Interviewer: The binder covers a surface of helices, strands and loops on a bacterial Arm DNA-binding domain-containing protein.

The target is: MAVGGKLTALRVSKLEEPGRYGDGGGLWLQVRGPDHKSWLLRFRWQGRQRQLGLGPVGLGPVGLVSLAEAREAAFAARRLVHRGIDPIAAKNLNAK

The starting minibinder, 88 residues long, is: MSLSLDEALRVLLDHMRRVRRLMRADFRAKGVDERTGDRAYRLLFRALNRGVSERTARRRARRYGRAGAVAFEHAYAYRSRDPDADDD

The two are predicted to dock like this:
């Protein structure tokens, strides 16, 4: 993802101050605290800004969504938006 | 990397399946009941996606004990909504 890449894995692991930290291309790290970090993709759909949650960075000892995985998912979702497909709808089909 | 439409759909859906597996692993790691956690997750995820506030959803999570608290963090991380214009 040539446009993204402002974040690094090290910075993601070290960020503790609440806020939203952009990687570019609409990918954001949302920090609510040191153990409450998650990925989100912001995109425009039918004249509105929408937000797709991509999952937690980490929740204690259990595995996490890495920066690389978040970028890959965000790229795929942006591809769907470009093709006129709502990635939130696609995500909800799999939620069953 | 250039993705076809079918590949993009597959990548996103595979990501969602992986994340669901991570949630269940997190329930196990934290010693909470997976069935209760899954139920709480579904209800909280739906509420958050319909615009229920974080505060209200967290309050509702208390009905499920610690499993609800864990489920809430996952549901919040996966919420999809139309944020207000003040998300700059």

How do they meet?

Designer: The binder's first helix lies against the target's helices, while its fourth helix and tail follow the strands and an adjoining loop. Every structure and binding change here is a computed prediction, not an observation. Each mutant is compared with the incumbent, the best design so far.

Interviewer: In the binder's tail, Asp82 forms salt bridges with target Arg48 and Arg50. Does p.Asp82Met weaken the interaction?

Designer: No, the predicted interaction is essentially unaffected, and the starting design stays. Methionine only grazes target Arg50, so those bridges seem dispensable.

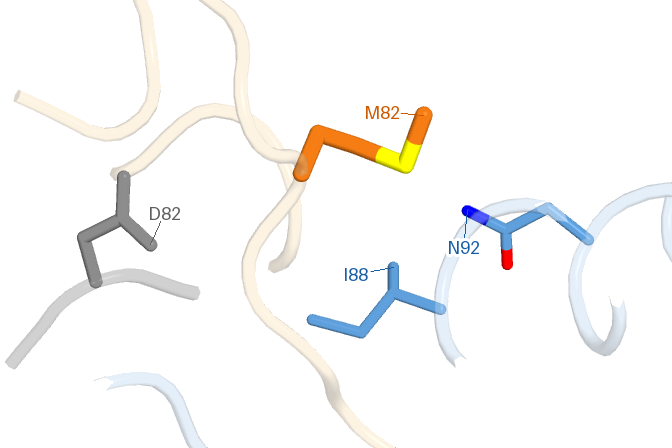
Overlay of p.Asp82Met near target Ile88 and Asn92, with the old side chain gray, the new orange and target residues blue. The close-ups each come from a single predicted structure, whose polar contacts are dashed; the text goes by what most predictions agree on, which may be fewer bonds.

Interviewer: Binder Ala25, in the first helix, and Asp87, in the tail, lack stable target contacts. What is the impact of p.Ala25Ile+p.Asp87Ser?

Designer: Computed binding strength is about the same, so neither swap is kept. The replacements don't engage the target either.

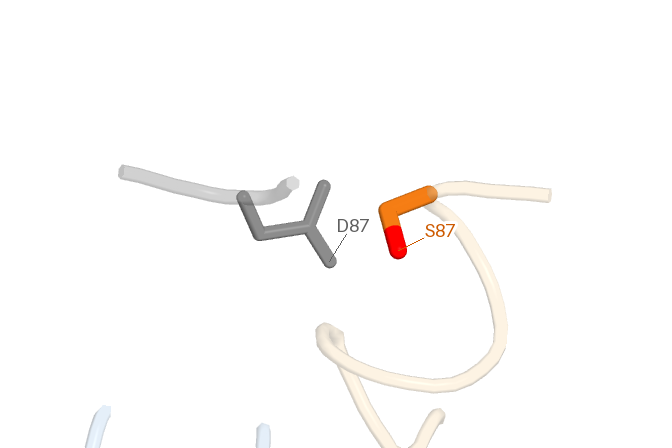
Overlay of p.Asp87Ser, with no target residue near enough to draw.

Interviewer: The binder's fourth-helix His74 touches target Leu59, and its Pro83 rests on target Gln49, Arg50 and Gln51. Is p.His74Trp+p.Pro83Glu likely to strengthen binding?

Designer: Yes, it is predicted to, and this becomes the incumbent. Trp74 spans target Pro56, Leu59 and Leu64, while Glu83 only brushes proline's former partners. The larger ring plausibly buries more hydrophobic surface, though the pairing leaves the credit unsettled.

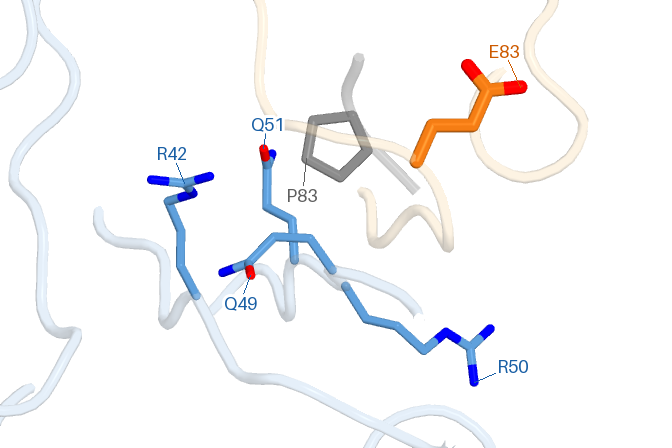
The p.Pro83Glu swap beside target Arg42, Gln49, Arg50 and Gln51.

Interviewer: Binder Trp74 covers that patch, while first-helix Arg18 pairs with target Glu69 and hydrogen-bonds to target Leu64's backbone. Would p.Arg18Leu+p.Trp74Thr be a step backward?

Designer: Yes, modelled binding worsens greatly. Neither replacement holds on to the target, so lost charge pairing and lost packing may both contribute.

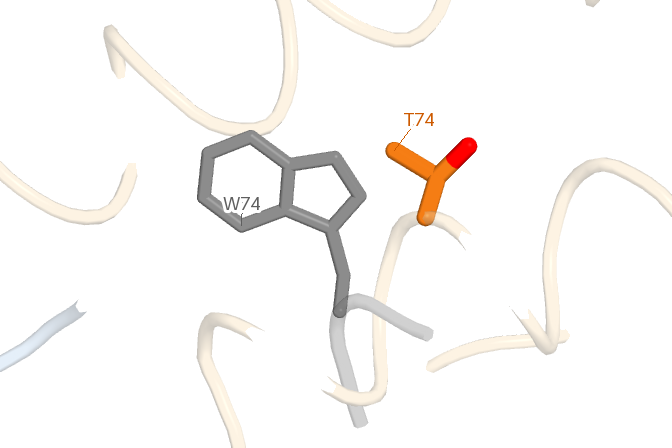
Overlay of p.Trp74Thr, with no target residue near enough to draw.

Interviewer: Binder Leu3 touches target Phe75 and Ala76, its backbone bonding to target Arg79. Binder Ser80, in the tail, touches target Leu52 and Ile88 and hydrogen-bonds to Gly53 and Lys91. Tell me if p.Leu3Tyr+p.Ser80Arg compromises binding.

Designer: Yes, predicted binding is severely compromised. Tyrosine keeps leucine's packing, its backbone bond moving to target Arg83, but arginine retains only target Ile88. I suspect a long, positive side chain fits poorly beside target Lys91.

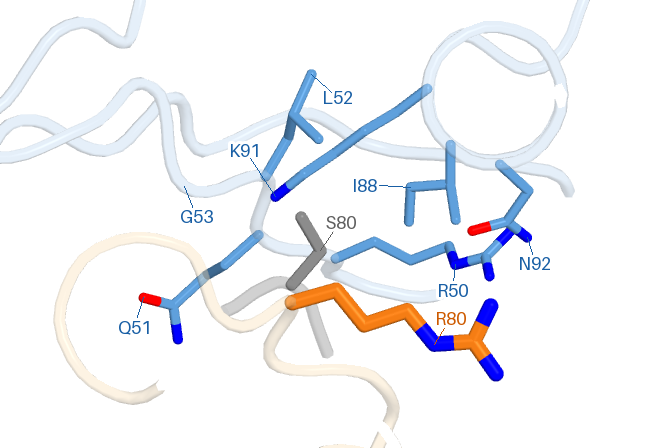
The p.Ser80Arg swap among target Leu52, Gly53, Ile88 and Lys91.

Interviewer: Where the fourth helix ends, binder Ala77 touches target Pro56, and binder Arg79 pairs backbones with target Gly53. Can you tell me whether p.Ala77Gly+p.Arg79Tyr damages the interface?

Designer: Yes, binding is expected to suffer. Tyrosine keeps the backbone bond, while glycine trades the packing for a backbone bond to target Gly55. Losing alanine's methyl group may also loosen the helix.

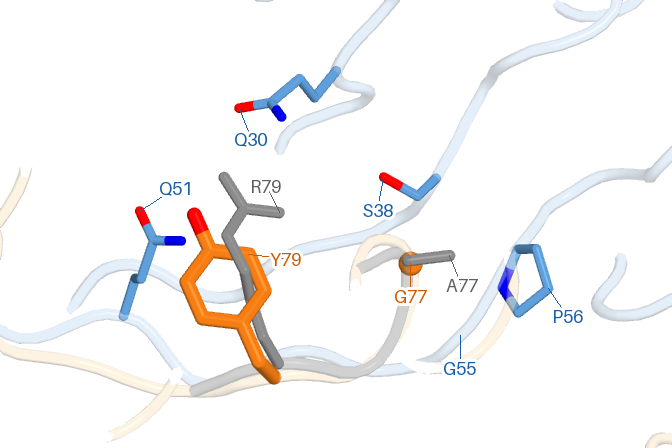
The p.Ala77Gly+p.Arg79Tyr swaps near target Gln51, Gly55 and Pro56.

Interviewer: Binder Glu73, in the fourth helix, hydrogen-bonds to target His36 and touches Leu59. Binder Arg81 pairs backbones with target Gln51. Does p.Glu73Lys+p.Arg81Met weaken the interaction?

Designer: Yes, it weakens the modelled interaction. Methionine preserves the backbone bond, but lysine disengages, making the charge reversal the likelier cause.

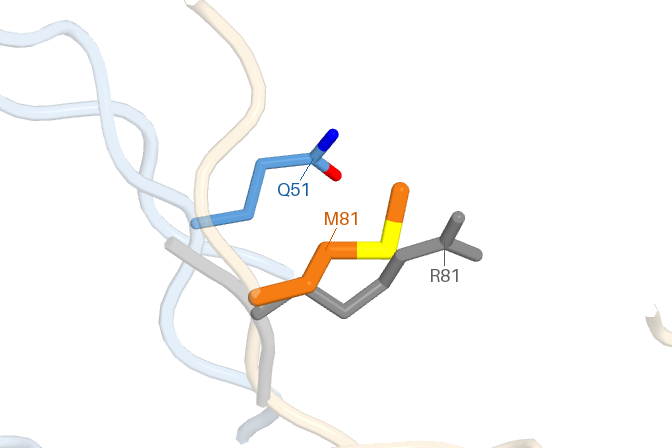
The p.Arg81Met swap beside target Gln51.

Interviewer: In the binder's first helix, Leu9 meets target Leu80, and Leu12 meets target Pro87. Identify the impact of p.Leu9Asn+p.Leu12Tyr.

Designer: Predicted strength hardly changes, and the incumbent stays. Tyrosine adds target Leu52, Ala77 and Leu80, plus a hydrogen bond to Pro87's backbone, while asparagine scarcely reaches Leu80. Gain and loss may cancel.

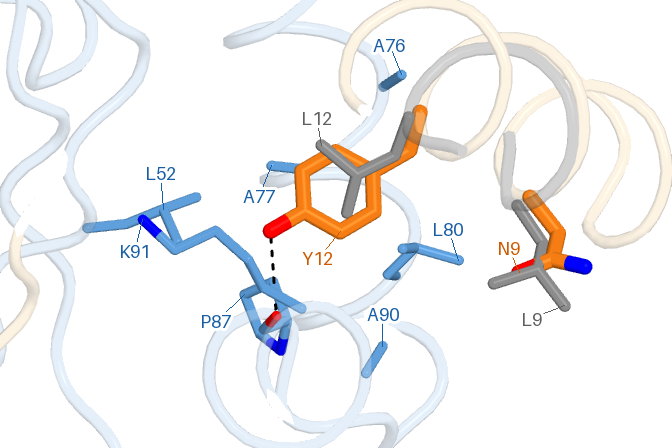
The p.Leu9Asn+p.Leu12Tyr swaps among target Leu52, Ala77, Leu80 and Pro87.

Interviewer: The binder's first-helix His15 nestles against target Val65 and Ala73 and hydrogen-bonds to Leu54's backbone. Its third-helix Glu54 pairs with target Arg32. Is p.His15Gly+p.Glu54Gln likely to strengthen binding?

Designer: No, it is predicted to weaken it sharply. Glycine loses all of histidine's contacts, and glutamine gives up the salt bridge. An emptied space and a floppier helix are plausible causes, but neither swap is isolated.

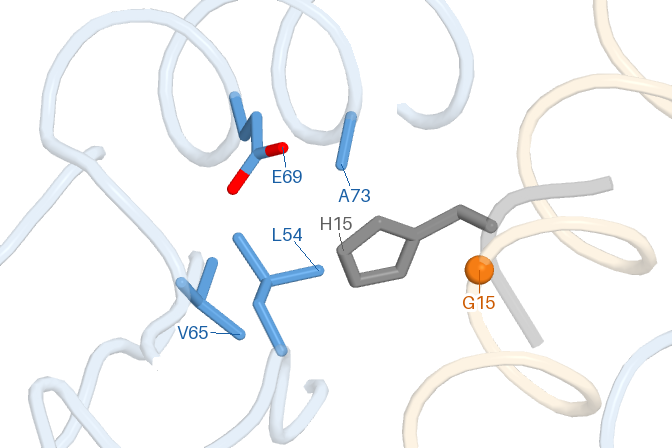
The p.His15Gly swap near target Leu54, Val65, Glu69 and Ala73.

Interviewer: Binder Ser80 hydrogen-bonds to target Lys91 and Gly53. Would p.Ser80Asp be a step backward?

Designer: No, it is a predicted step forward, and the new incumbent. Aspartate keeps serine's packing and its bond to target Gly53's backbone, and forms a salt bridge with Lys91. A compact acid appears to suit that lysine, consistent with the arginine mutant's poor showing.

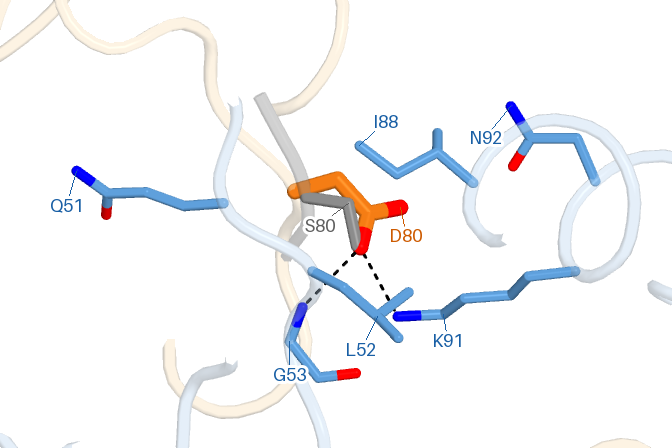
The p.Ser80Asp swap among target Leu52, Gly53, Ile88 and Lys91.

Interviewer: The binder's first-helix Leu22 leans on target Leu64, and its third-helix Arg58 sits near the likewise positive target Arg32. Tell me if p.Leu22Val+p.Arg58Lys compromises binding.

Designer: Yes, computed binding is compromised. Valine still meets target Leu64, and lysine makes no lasting contact. The contacts don't explain the decline.

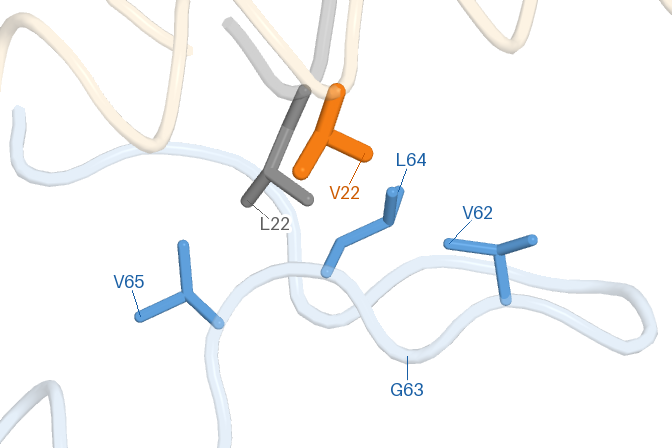
The p.Leu22Val swap beside target Val62, Gly63, Leu64 and Val65.

Interviewer: Binder Arg20, in the first helix, lies against target Lys96. Can you say whether p.Arg20Met damages the interface?

Designer: No, binding is expected to hold, though the swap isn't kept. Methionine drops that contact, which seems to matter little.

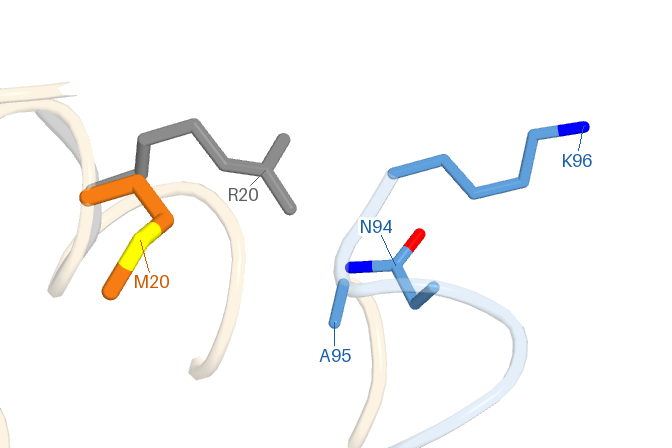
The p.Arg20Met swap near target Asn94, Ala95 and Lys96.

Interviewer: Binder Ala77 still touches target Pro56, and binder Arg79 pairs backbones with target Gly53. Does p.Ala77Gly+p.Arg79Asn weaken the interaction?

Designer: Yes, the predicted interaction is far weaker. The binder shifts: asparagine leaves target Gly53 for His36, and glycine merely skims target Arg32, His36 and Ser38. Both glycine mutants here fare badly, suggesting alanine steadies this segment, though each also changes binder position 79.

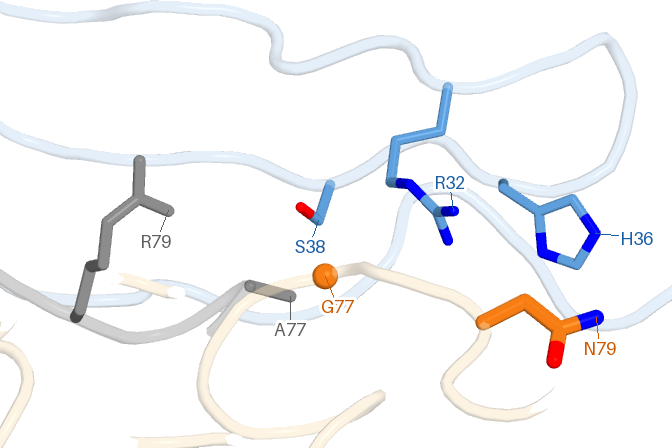
Overlay of p.Ala77Gly+p.Arg79Asn near target Arg32, His36 and Ser38.

Interviewer: Binder Arg79 has that backbone bond, and fourth-helix Tyr76 rests on target Arg32. What is the impact of p.Tyr76Arg+p.Arg79Met?

Designer: Modelled strength is essentially unaffected, so the incumbent stays. The new arginine lies against target Arg32 despite their matching charges. Methionine keeps the backbone bond, which apparently doesn't require arginine.

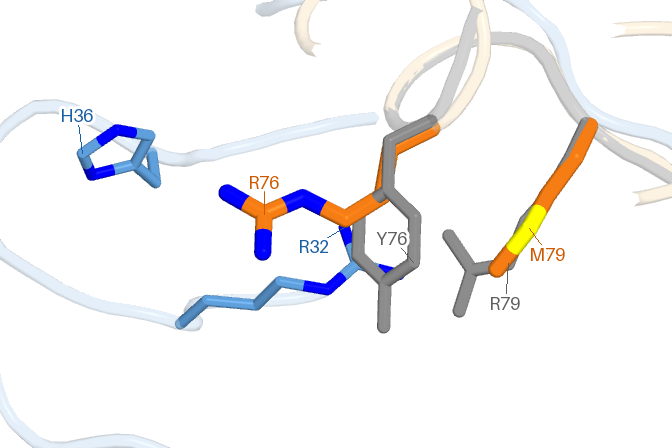
The p.Tyr76Arg+p.Arg79Met swaps with target Arg32 and His36.

Interviewer: Binder Trp74 covers target Pro56, Leu59 and Leu64. Is p.Trp74Arg likely to strengthen binding?

Designer: No, predicted binding falls steeply. Arginine reaches only target Leu59, and binder Glu73 and Ala77 lose packing too. This lone swap supports the idea that the patch prefers a broad hydrophobic ring, as the histidine and threonine versions suggest.

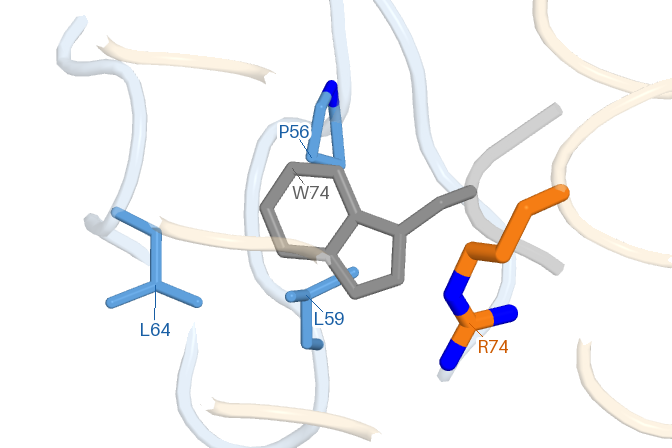
The p.Trp74Arg swap against target Pro56, Leu59 and Leu64.

Interviewer: Binder Asp82 now pairs with target Arg50. Would p.Asp82Glu be a step backward?

Designer: No, the prediction is more like standing still, and aspartate stays. Glutamate pairs with target Arg48 instead. As with methionine, the position seems forgiving.

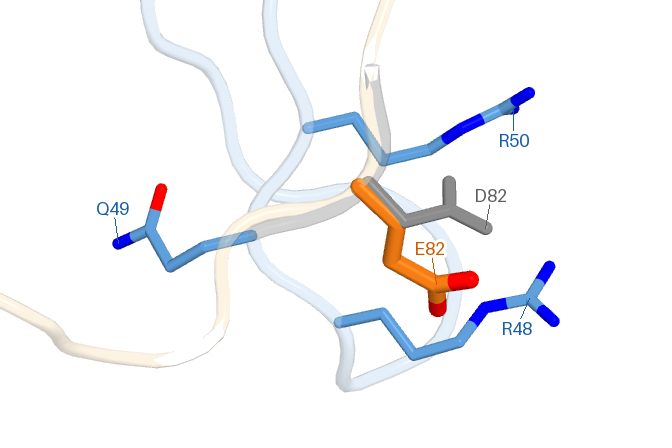
The p.Asp82Glu swap beside target Arg48, Gln49 and Arg50.

Interviewer: Binder Tyr78, in the fourth helix, lies across target Gly53, Leu54, Gly55 and Lys91. Tell me if p.Tyr78Leu compromises binding.

Designer: No, computed binding is intact, though no better. Leucine keeps the contact with target Gly55 and the backbone's hydrogen bond to Lys91, which may suffice.

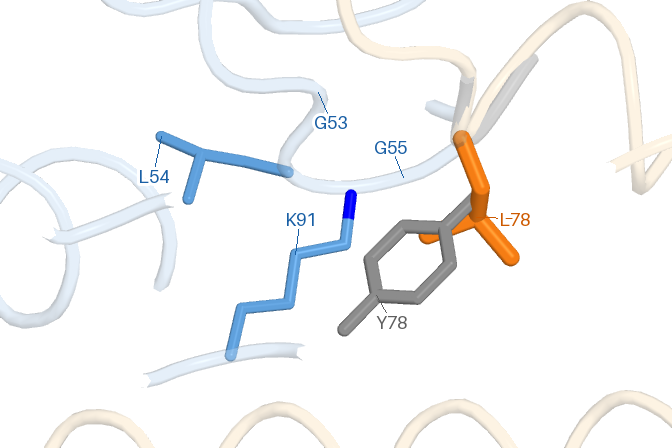
The p.Tyr78Leu swap with target Gly53, Leu54, Gly55 and Lys91.

Interviewer: Which design comes out best?

Designer: The one carrying p.His74Trp+p.Ser80Asp+p.Pro83Glu. It is predicted to bind far better than the start, with a confidently modelled interface.

Its sequence is: MSLSLDEALRVLLDHMRRVRRLMRADFRAKGVDERTGDRAYRLLFRALNRGVSERTARRRARRYGRAGAVAFEWAYAYRDRDEDADDD

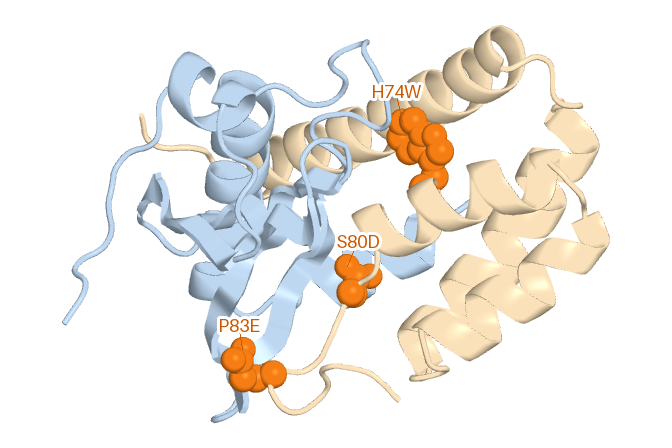
The final complex, with the target pale blue, the binder pale orange and side chains changed from the start as orange spheres.

Interviewer: What does this target want from a binder?

Designer: Most clearly, the predictions favor a large aromatic at binder position 74, over target Pro56, Leu59 and Leu64, and a short acid at binder position 80, beside target Lys91.

On the weaker evidence of paired swaps, they favor keeping binder His15 for packing and hydrogen bonding, Arg18 opposite target Glu69, and binder Leu22, Glu54, Glu73 and Ala77. Hydrophobic side chains along the first helix cover target Ala76, Leu80 and Pro87, while binder positions 79 and 81 hold a target strand through their backbones. Binder Glu83 ends up paired with target Arg42, but its own contribution is unknown. Binder positions 20, 76, 78 and 82 tolerate the swaps tried.

The predictions discourage a small or positive side chain at binder position 74 and, less certainly, positive charge at 73 or 80 and glycine at helical positions 15 and 77.